# Nanobody mutations at a helix and strand of an AsnC/Lrp domain

An aspartate on a helix marks this site on the target, an AsnC/Lrp ligand binding domain-containing transcription regulator from unclassified Nitrososphaerota. The helix leads through a short loop into a strand, and the binder is a 126-residue nanobody. Every structure and outcome here reflects a prediction model's reading of the interface, not an experiment.

Target sequence: MSKAFVLLNCDIGSHDTIIDELLTFKGVSYAHKTHGVYDIIVMLELSSQQELRIGIEKIRRMDALRSSLTLIVTKE

Starting binder: QVQLVESGGGLVQAGGSLRLSCAASGRTSSIYAMGWFRQAQGKEREFVATIFLRSGFTYYTNSVKGRFTISRDDATNTVYLQMNSLKPEDTAIYYCAAGDTYYGKYPDEPSAYDYWGQGTQVTVSS

Computed backbone of the complex, before any changes:
Amino acid sequence: MSKAFVLLNCDIGSHDTIIDELLTFKGVSYAHKTHGVYDIIVMLELSSQQELRIGIEKIRRMDALRSSLTLIVTKE
Amino acid sequence: QVQLVESGGGLVQAGGSLRLSCAASGRTSSIYAMGWFRQAQGKEREFVATIFLRSGFTYYTNSVKGRFTISRDDATNTVYLQMNSLKPEDTAIYYCAAGDTYYGKYPDEPSAYDYWGQGTQVTVSS
């Protein structure tokens, strides 16, 4: 499995909608609200690096995102 | 702790419409998603649609997109499935489901839901 963490900042009032939509995406293992610099943390697990990149791109295209940071897991 | 009561099933001709209702009672404050599954004779239960109660976000299986609409009435803890342009392949027992422990599971998996109704038959004739 290929894994990544994605940290998101989003528009005021959109956190719940973004999280609920993320939970419908293939490969999303969890999505949580956070406090601090970022608003949401997402973990993706997919069968290949190609699928992982497609999943990350799908997240980045979501409405109401202000910014994102992707952390690809390099082991396994 | 949560009871789900379904209604609105029946017999309809192809191209017709039905609206299913699912009323939730009991300890409903912990429910974060309600949805519909269906099971045709001889087949496994399959996902139809889900609504997340906190956000109102809706999610559908591909075969019903554009034909079915899930909605809710917050005041009555009732979820509706408006089914338009019905086809014979939509014939099934339709089950309402509700989840209070949704984290970490996809909404199209039956295991994401903790409570189930008894089902209502929908039959679409050609």

Numbering is sequential along each chain, not an antibody scheme. The binder's CDR2 lies against the target helix around D20, while CDR3 reaches the helix end, loop and strand. All mutations are in the binder. Each design is compared with the reference, the best design so far, initially the starting binder.

## R to L at position 54, Y to E at position 106

According to the prediction, L54 with E106 makes the binder worse at holding the target. In CDR2, R54 forms salt bridges with target D16 and D20, which leucine cannot make. In CDR3, Y106 hydrogen-bonds to the backbone of target G27. The design has no reliable pose; lost charge pairing is a plausible but unisolated cause.

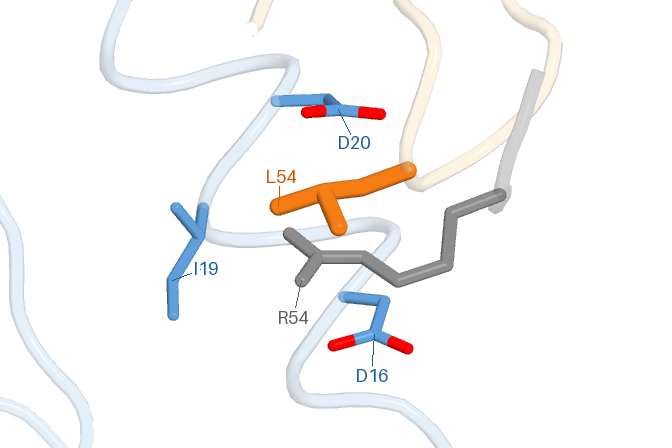
R to L at position 54 near target D16 and D20, with the old side chain gray, the new one orange and target residues blue. In every panel, a dashed line is a polar contact in that particular model; the description keeps to bonds found in a majority of the models.

## F to S at position 57, P to G at position 107

Computed against the reference, S57 with G107 is negative for binding. F57 in CDR2 rests on target D20 and E21, and P107 in CDR3 on target T24. No dependable pose emerges. Both mutations remove nonpolar surface, and glycine may also loosen the loop.

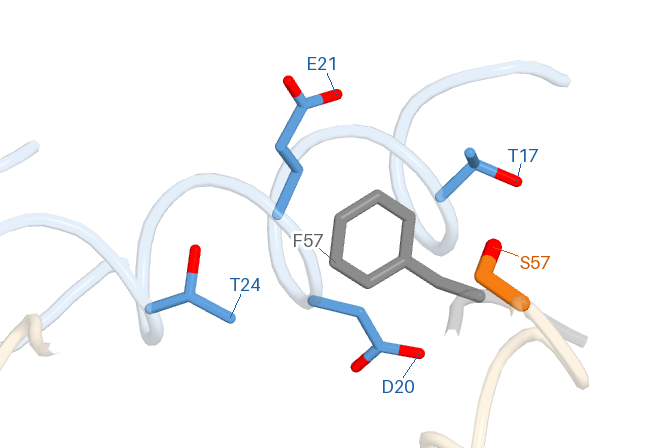
F to S at position 57, with target T17, D20, E21 and T24.

## S to R at position 55, F to Y at position 57, Y to L at position 106

If we introduce R55, Y57 and L106, we see looser predicted binding. S55 sits against target D16 and T17 and hydrogen-bonds to D20, so arginine may be too long here. Y57 adds a hydroxyl beside the helix, and L106 has no polar side chain to offer the target loop. The pose is uncertain, and the effects cannot be separated.

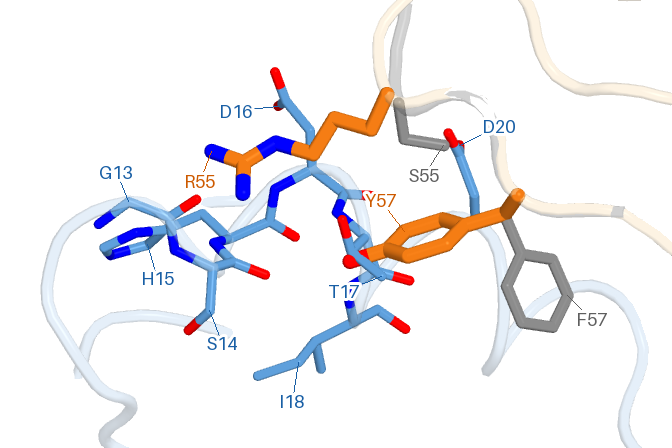
S to R at position 55 and F to Y at position 57, overlaid on the reference pose near target D16, T17 and D20.

## F to V at position 57, Y to D at position 103, Y to Q at position 106

With V57, D103 and Q106, the binder's modelled hold on the target is stronger. V57 keeps the contacts with target D20 and E21 and adds T17, suggesting that a compact branched group suits the helix. Q106 hydrogen-bonds to the backbone of target F25 instead of G27. In CDR3, D103 gives up tyrosine's packing on target Y30 and finds no lasting partner. No single mutation can be credited, and all three enter the reference.

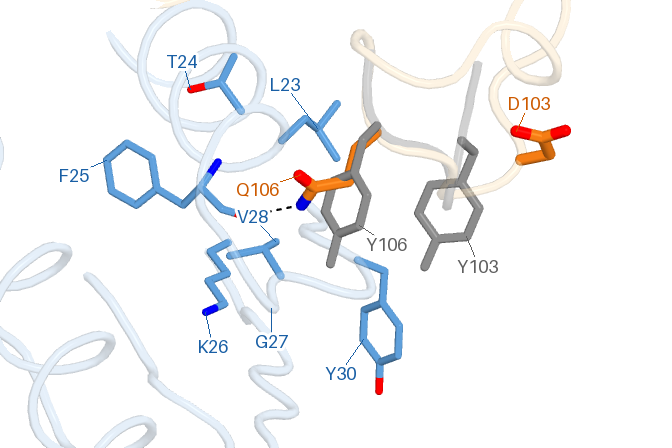
Y to Q at position 106 and Y to D at position 103, with target F25, G27 and Y30.

## Y to L at position 102

The predicted verdict on L102 is strongly destabilizing for binding. Y102 in CDR3 lies against target L23, whereas the leucine design cannot be placed with confidence. Hydrophobicity alone seems insufficient, and a flat ring may be needed.

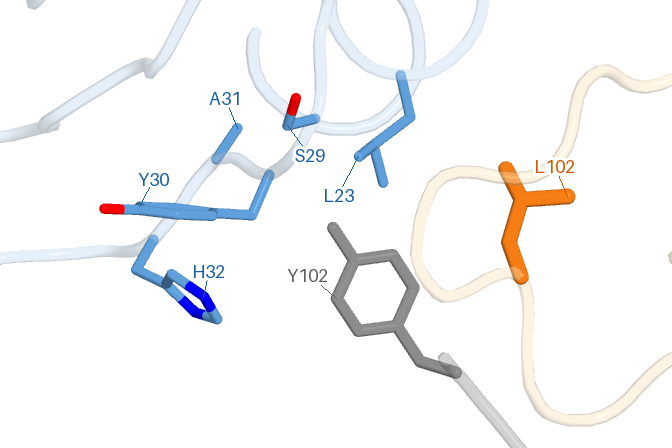
Y to L at position 102, with target L23, S29 and Y30.

## S to Y at position 55, G to Q at position 104, Q to Y at position 106

When Y55, Q104 and Y106 are introduced, predicted binding declines sharply. The mutations replace the serine bonded to target D20, a CDR3 glycine grazing target S29, and the glutamine bonded to the target F25 backbone. All add bulk, so crowding may explain the unresolved pose.

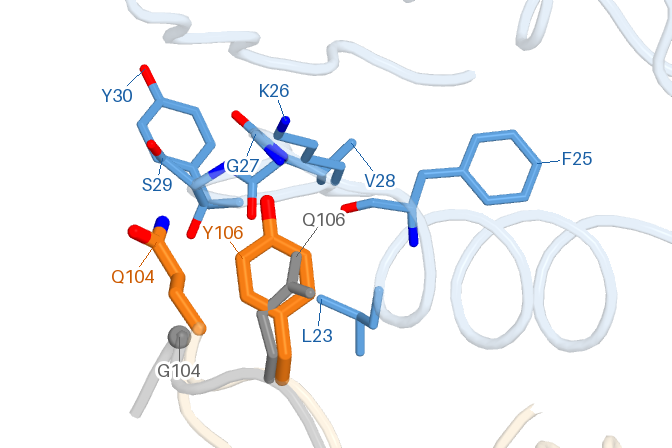
Q to Y at position 106 and G to Q at position 104, overlaid on the reference pose near target F25, G27 and S29.

## S to R at position 55

According to the prediction, R55 alone makes the binder much worse at holding the target. S55 touches and hydrogen-bonds to target D20, while arginine yields no trustworthy pose. Although its charge complements the acidic helix, the position appears to need a short hydrogen-bond donor.

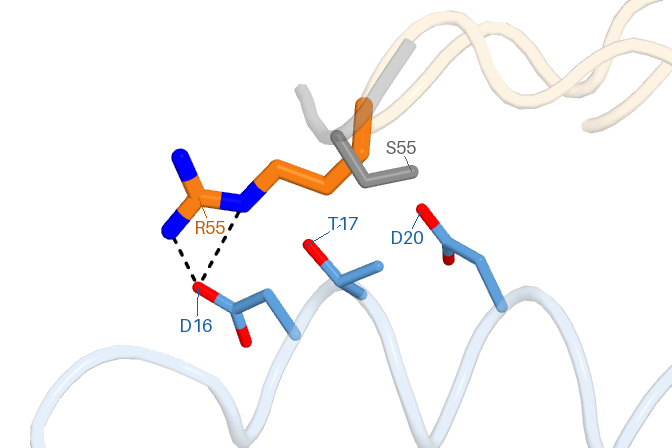
S to R at position 55, with target D16, T17 and D20.

## Y to F at position 102

Computed against the reference, F102 is positive for binding. The ring, now without its hydroxyl, only brushes target L23 and S29. Nearby, binder D103 gains a hydrogen bond to target H32, and G104 forms a backbone-to-backbone bond with target S29, while Q106 loses its bond to target F25. Together with the leucine result, this suggests that a plain aromatic ring helps seat CDR3 along the strand. F102 joins the reference.

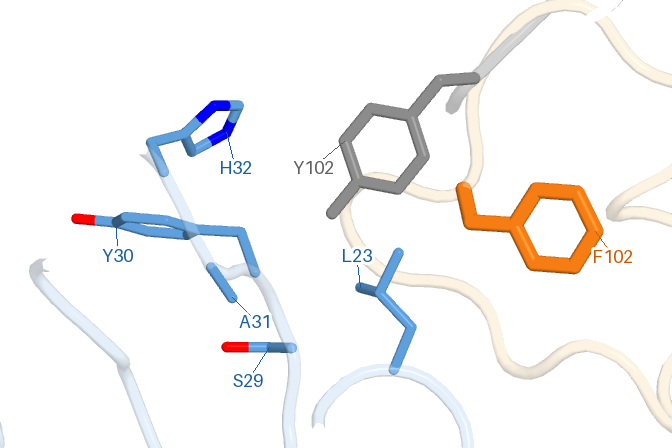
Y to F at position 102, with target L23, S29 and H32.

## G to E at position 104

If we introduce E104, we see far looser predicted binding. The backbone bond between G104 and target S29 requires a close approach, which a side chain may obstruct. Glutamate could also repel target E45, though no reliable pose is available to check this.

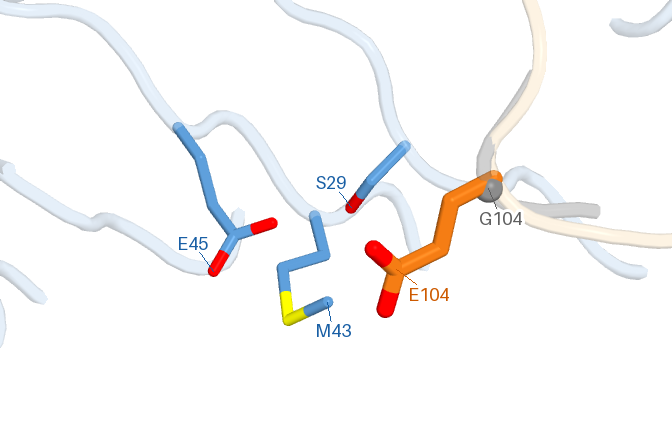
G to E at position 104, overlaid on the reference pose near target S29, M43 and E45.

## Y to W at position 32, S to G at position 55

With W32 and G55, the binder's modelled hold is much weaker. Binder Y32, in CDR1, leans on target L23 and, like S55, hydrogen-bonds to target D20. The pair of mutations removes both hydroxyls, which may be why the pose becomes uncertain.

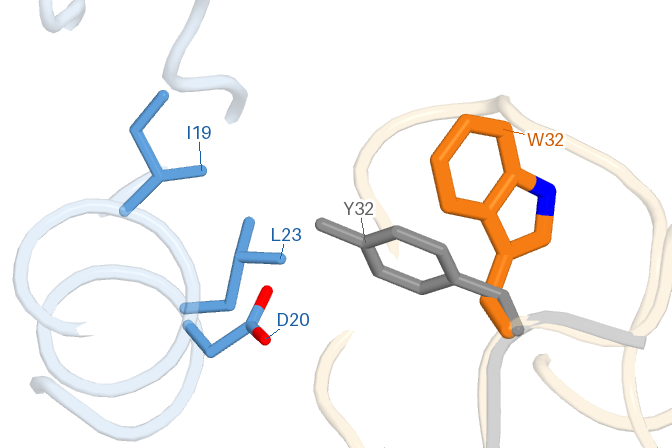
Y to W at position 32, overlaid on the reference pose near target I19, D20 and L23.

## F to L at position 52

The predicted verdict on L52 is strongly destabilizing. F52 in CDR2 spans target D20, L23 and T24, across a turn of the helix. Leucine gives no convincing pose, probably because it cannot cover the same broad patch.

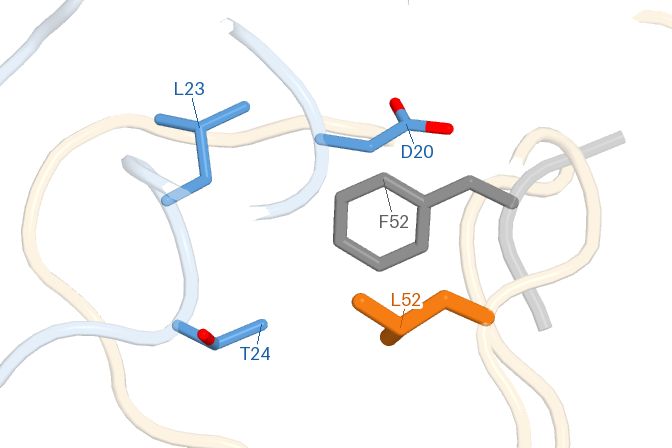
F to L at position 52, with target D20, L23 and T24.

## F to M at position 52, Q to K at position 106

When M52 and K106 are introduced, predicted binding declines steeply. Flexible methionine replaces the ring on the helix, and lysine replaces an amide now bonded to the backbone of target V28. The pose is unresolved. Losing the ring could suffice, as with leucine, but lysine may contribute.

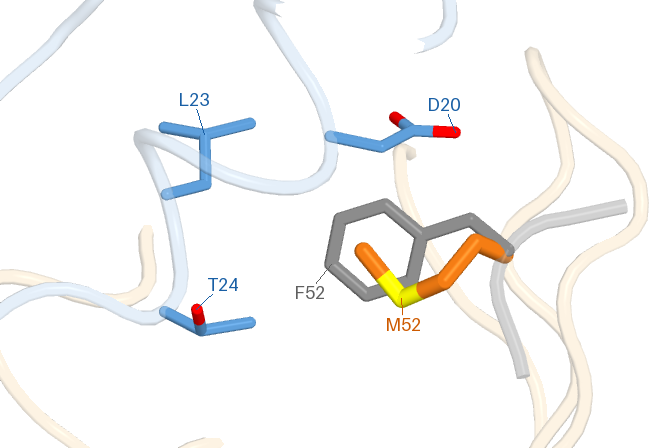
F to M at position 52, with target D20, L23 and T24.

## T to D at position 101, P to V at position 107

According to the prediction, D101 with V107 makes the binder much better at holding the target. Neither threonine nor aspartate at CDR3 position 101 makes a steady target contact. V107 keeps proline's packing on target T24 but not on L23, and Q106 adds a bond to the target G27 backbone. These small shifts do not explain so large a gain, though CDR3 may adopt a more favorable shape. Both mutations are carried forward.

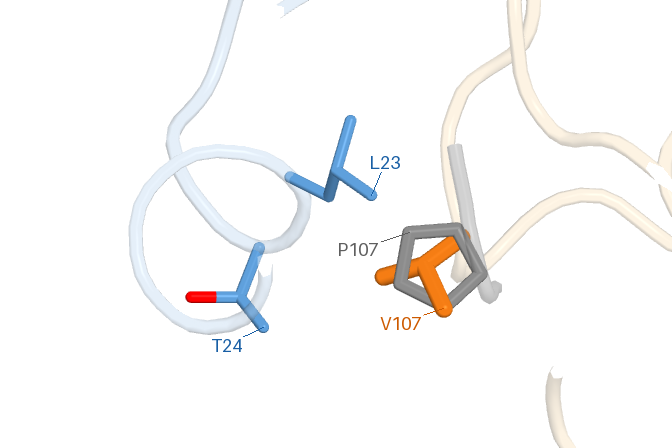
P to V at position 107, with target L23 and T24.

## Y to R at position 32, D to Q at position 103

Computed against the reference, R32 with Q103 is essentially flat for binding. R32 trades tyrosine's hydrogen bond and L23 packing for a salt bridge with target D20. Q103 still touches target Y30 but packs on H32 and bonds to the A31 backbone instead. Meanwhile, binder F52 loses target T24, and R54 loses its packing and salt bridge with target D16. Gains and losses appear to cancel, and the reference stays.

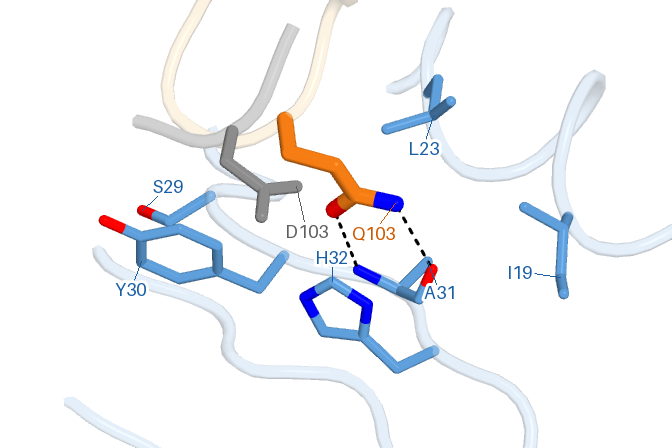
D to Q at position 103, with target Y30, A31 and H32.

## R to N at position 54, S to Y at position 55, K to Y at position 105

If we introduce N54, Y55 and Y105, we see far looser predicted binding. Asparagine removes a positive charge near target K33 but cannot form the salt bridges to D16 and D20. Y55 puts a large ring in serine's place, while K105 in CDR3 only skims target V28 and S29. With no dependable pose, the CDR2 mutations are the likelier causes.

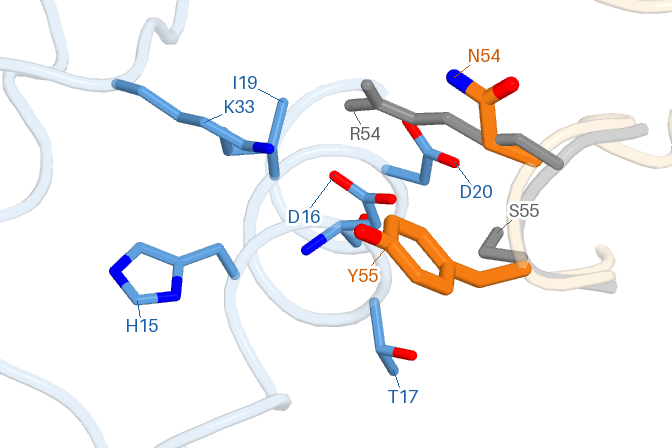
S to Y at position 55 and R to N at position 54, overlaid on the reference pose near target D16, D20 and K33.

## D to Y at position 103, V to P at position 107

With Y103 and P107, both starting residues, the binder's modelled hold is much weaker. Packing on target Y30 and T24 persists, but the hydrogen bond to target H32 disappears, and binder Q106 exchanges its backbone bond to target G27 for one to L23. CDR3 seems to sit less favorably, although either mutation could be responsible.

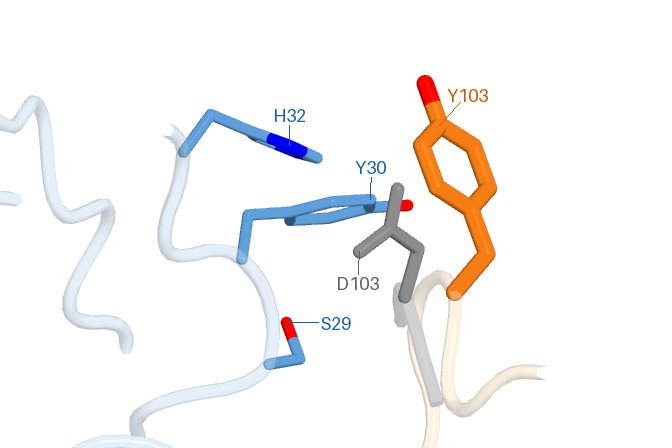
D to Y at position 103, with target S29, Y30 and H32.

## F to S at position 52, Q to Y at position 106

The predicted verdict on S52 with Y106 is strongly destabilizing. Serine removes the ring covering target D20, L23 and T24, and tyrosine replaces the amide bonded to the target G27 and V28 backbone. No credible pose results. Since the starting binder accommodates Y106, S52 is the stronger suspect.

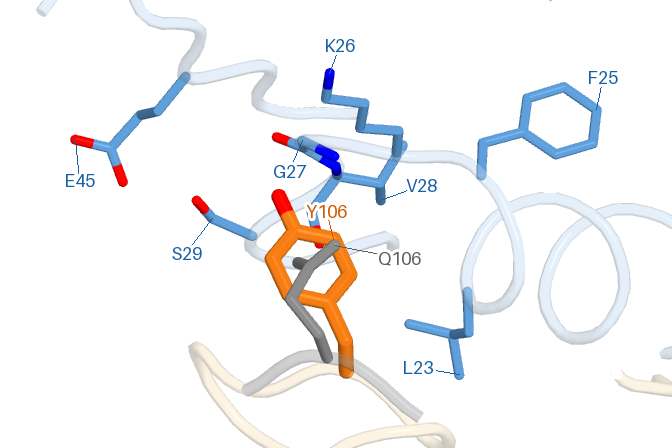
Q to Y at position 106, overlaid on the reference pose near target F25, G27 and V28.

## The final design and the target's preferences

The best design carries V57, D101, F102, D103, Q106 and V107. Its interface is confidently modelled, and its predicted binding is far better than that of the starting binder.

Final binder: QVQLVESGGGLVQAGGSLRLSCAASGRTSSIYAMGWFRQAQGKEREFVATIFLRSGVTYYTNSVKGRFTISRDDATNTVYLQMNSLKPEDTAIYYCAAGDDFDGKQVDEPSAYDYWGQGTQVTVSS

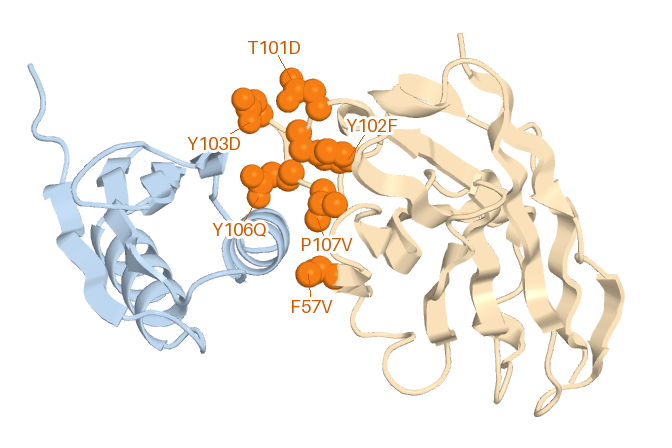
The final complex, with the target pale blue, the binder pale orange and side chains that differ from the start as orange spheres.

On the helix, the predictions favor surrounding target D20 with hydrogen-bond donors and positive charge: binder Y32, a short S55, and R54, which also pairs with target D16. They favor an aromatic F52 over target L23 and T24. Compact V57 and V107 and the untested Y59 complete the packing.

Along the loop and strand, they favor phenylalanine at binder position 102, glycine at 104 for backbone pairing with target S29, a polar residue at 103 near target H32, and glutamine at 106 for the target G27 and V28 backbone. Support for V57, D101, D103, Q106 and V107 comes only from combined mutations.

The predictions most clearly disfavor leucine in place of the rings at binder positions 52 and 102, arginine at 55 and glutamate at 104. Combined mutations also caution against other bulky residues at 55 or 104, and against losing the charge at 54.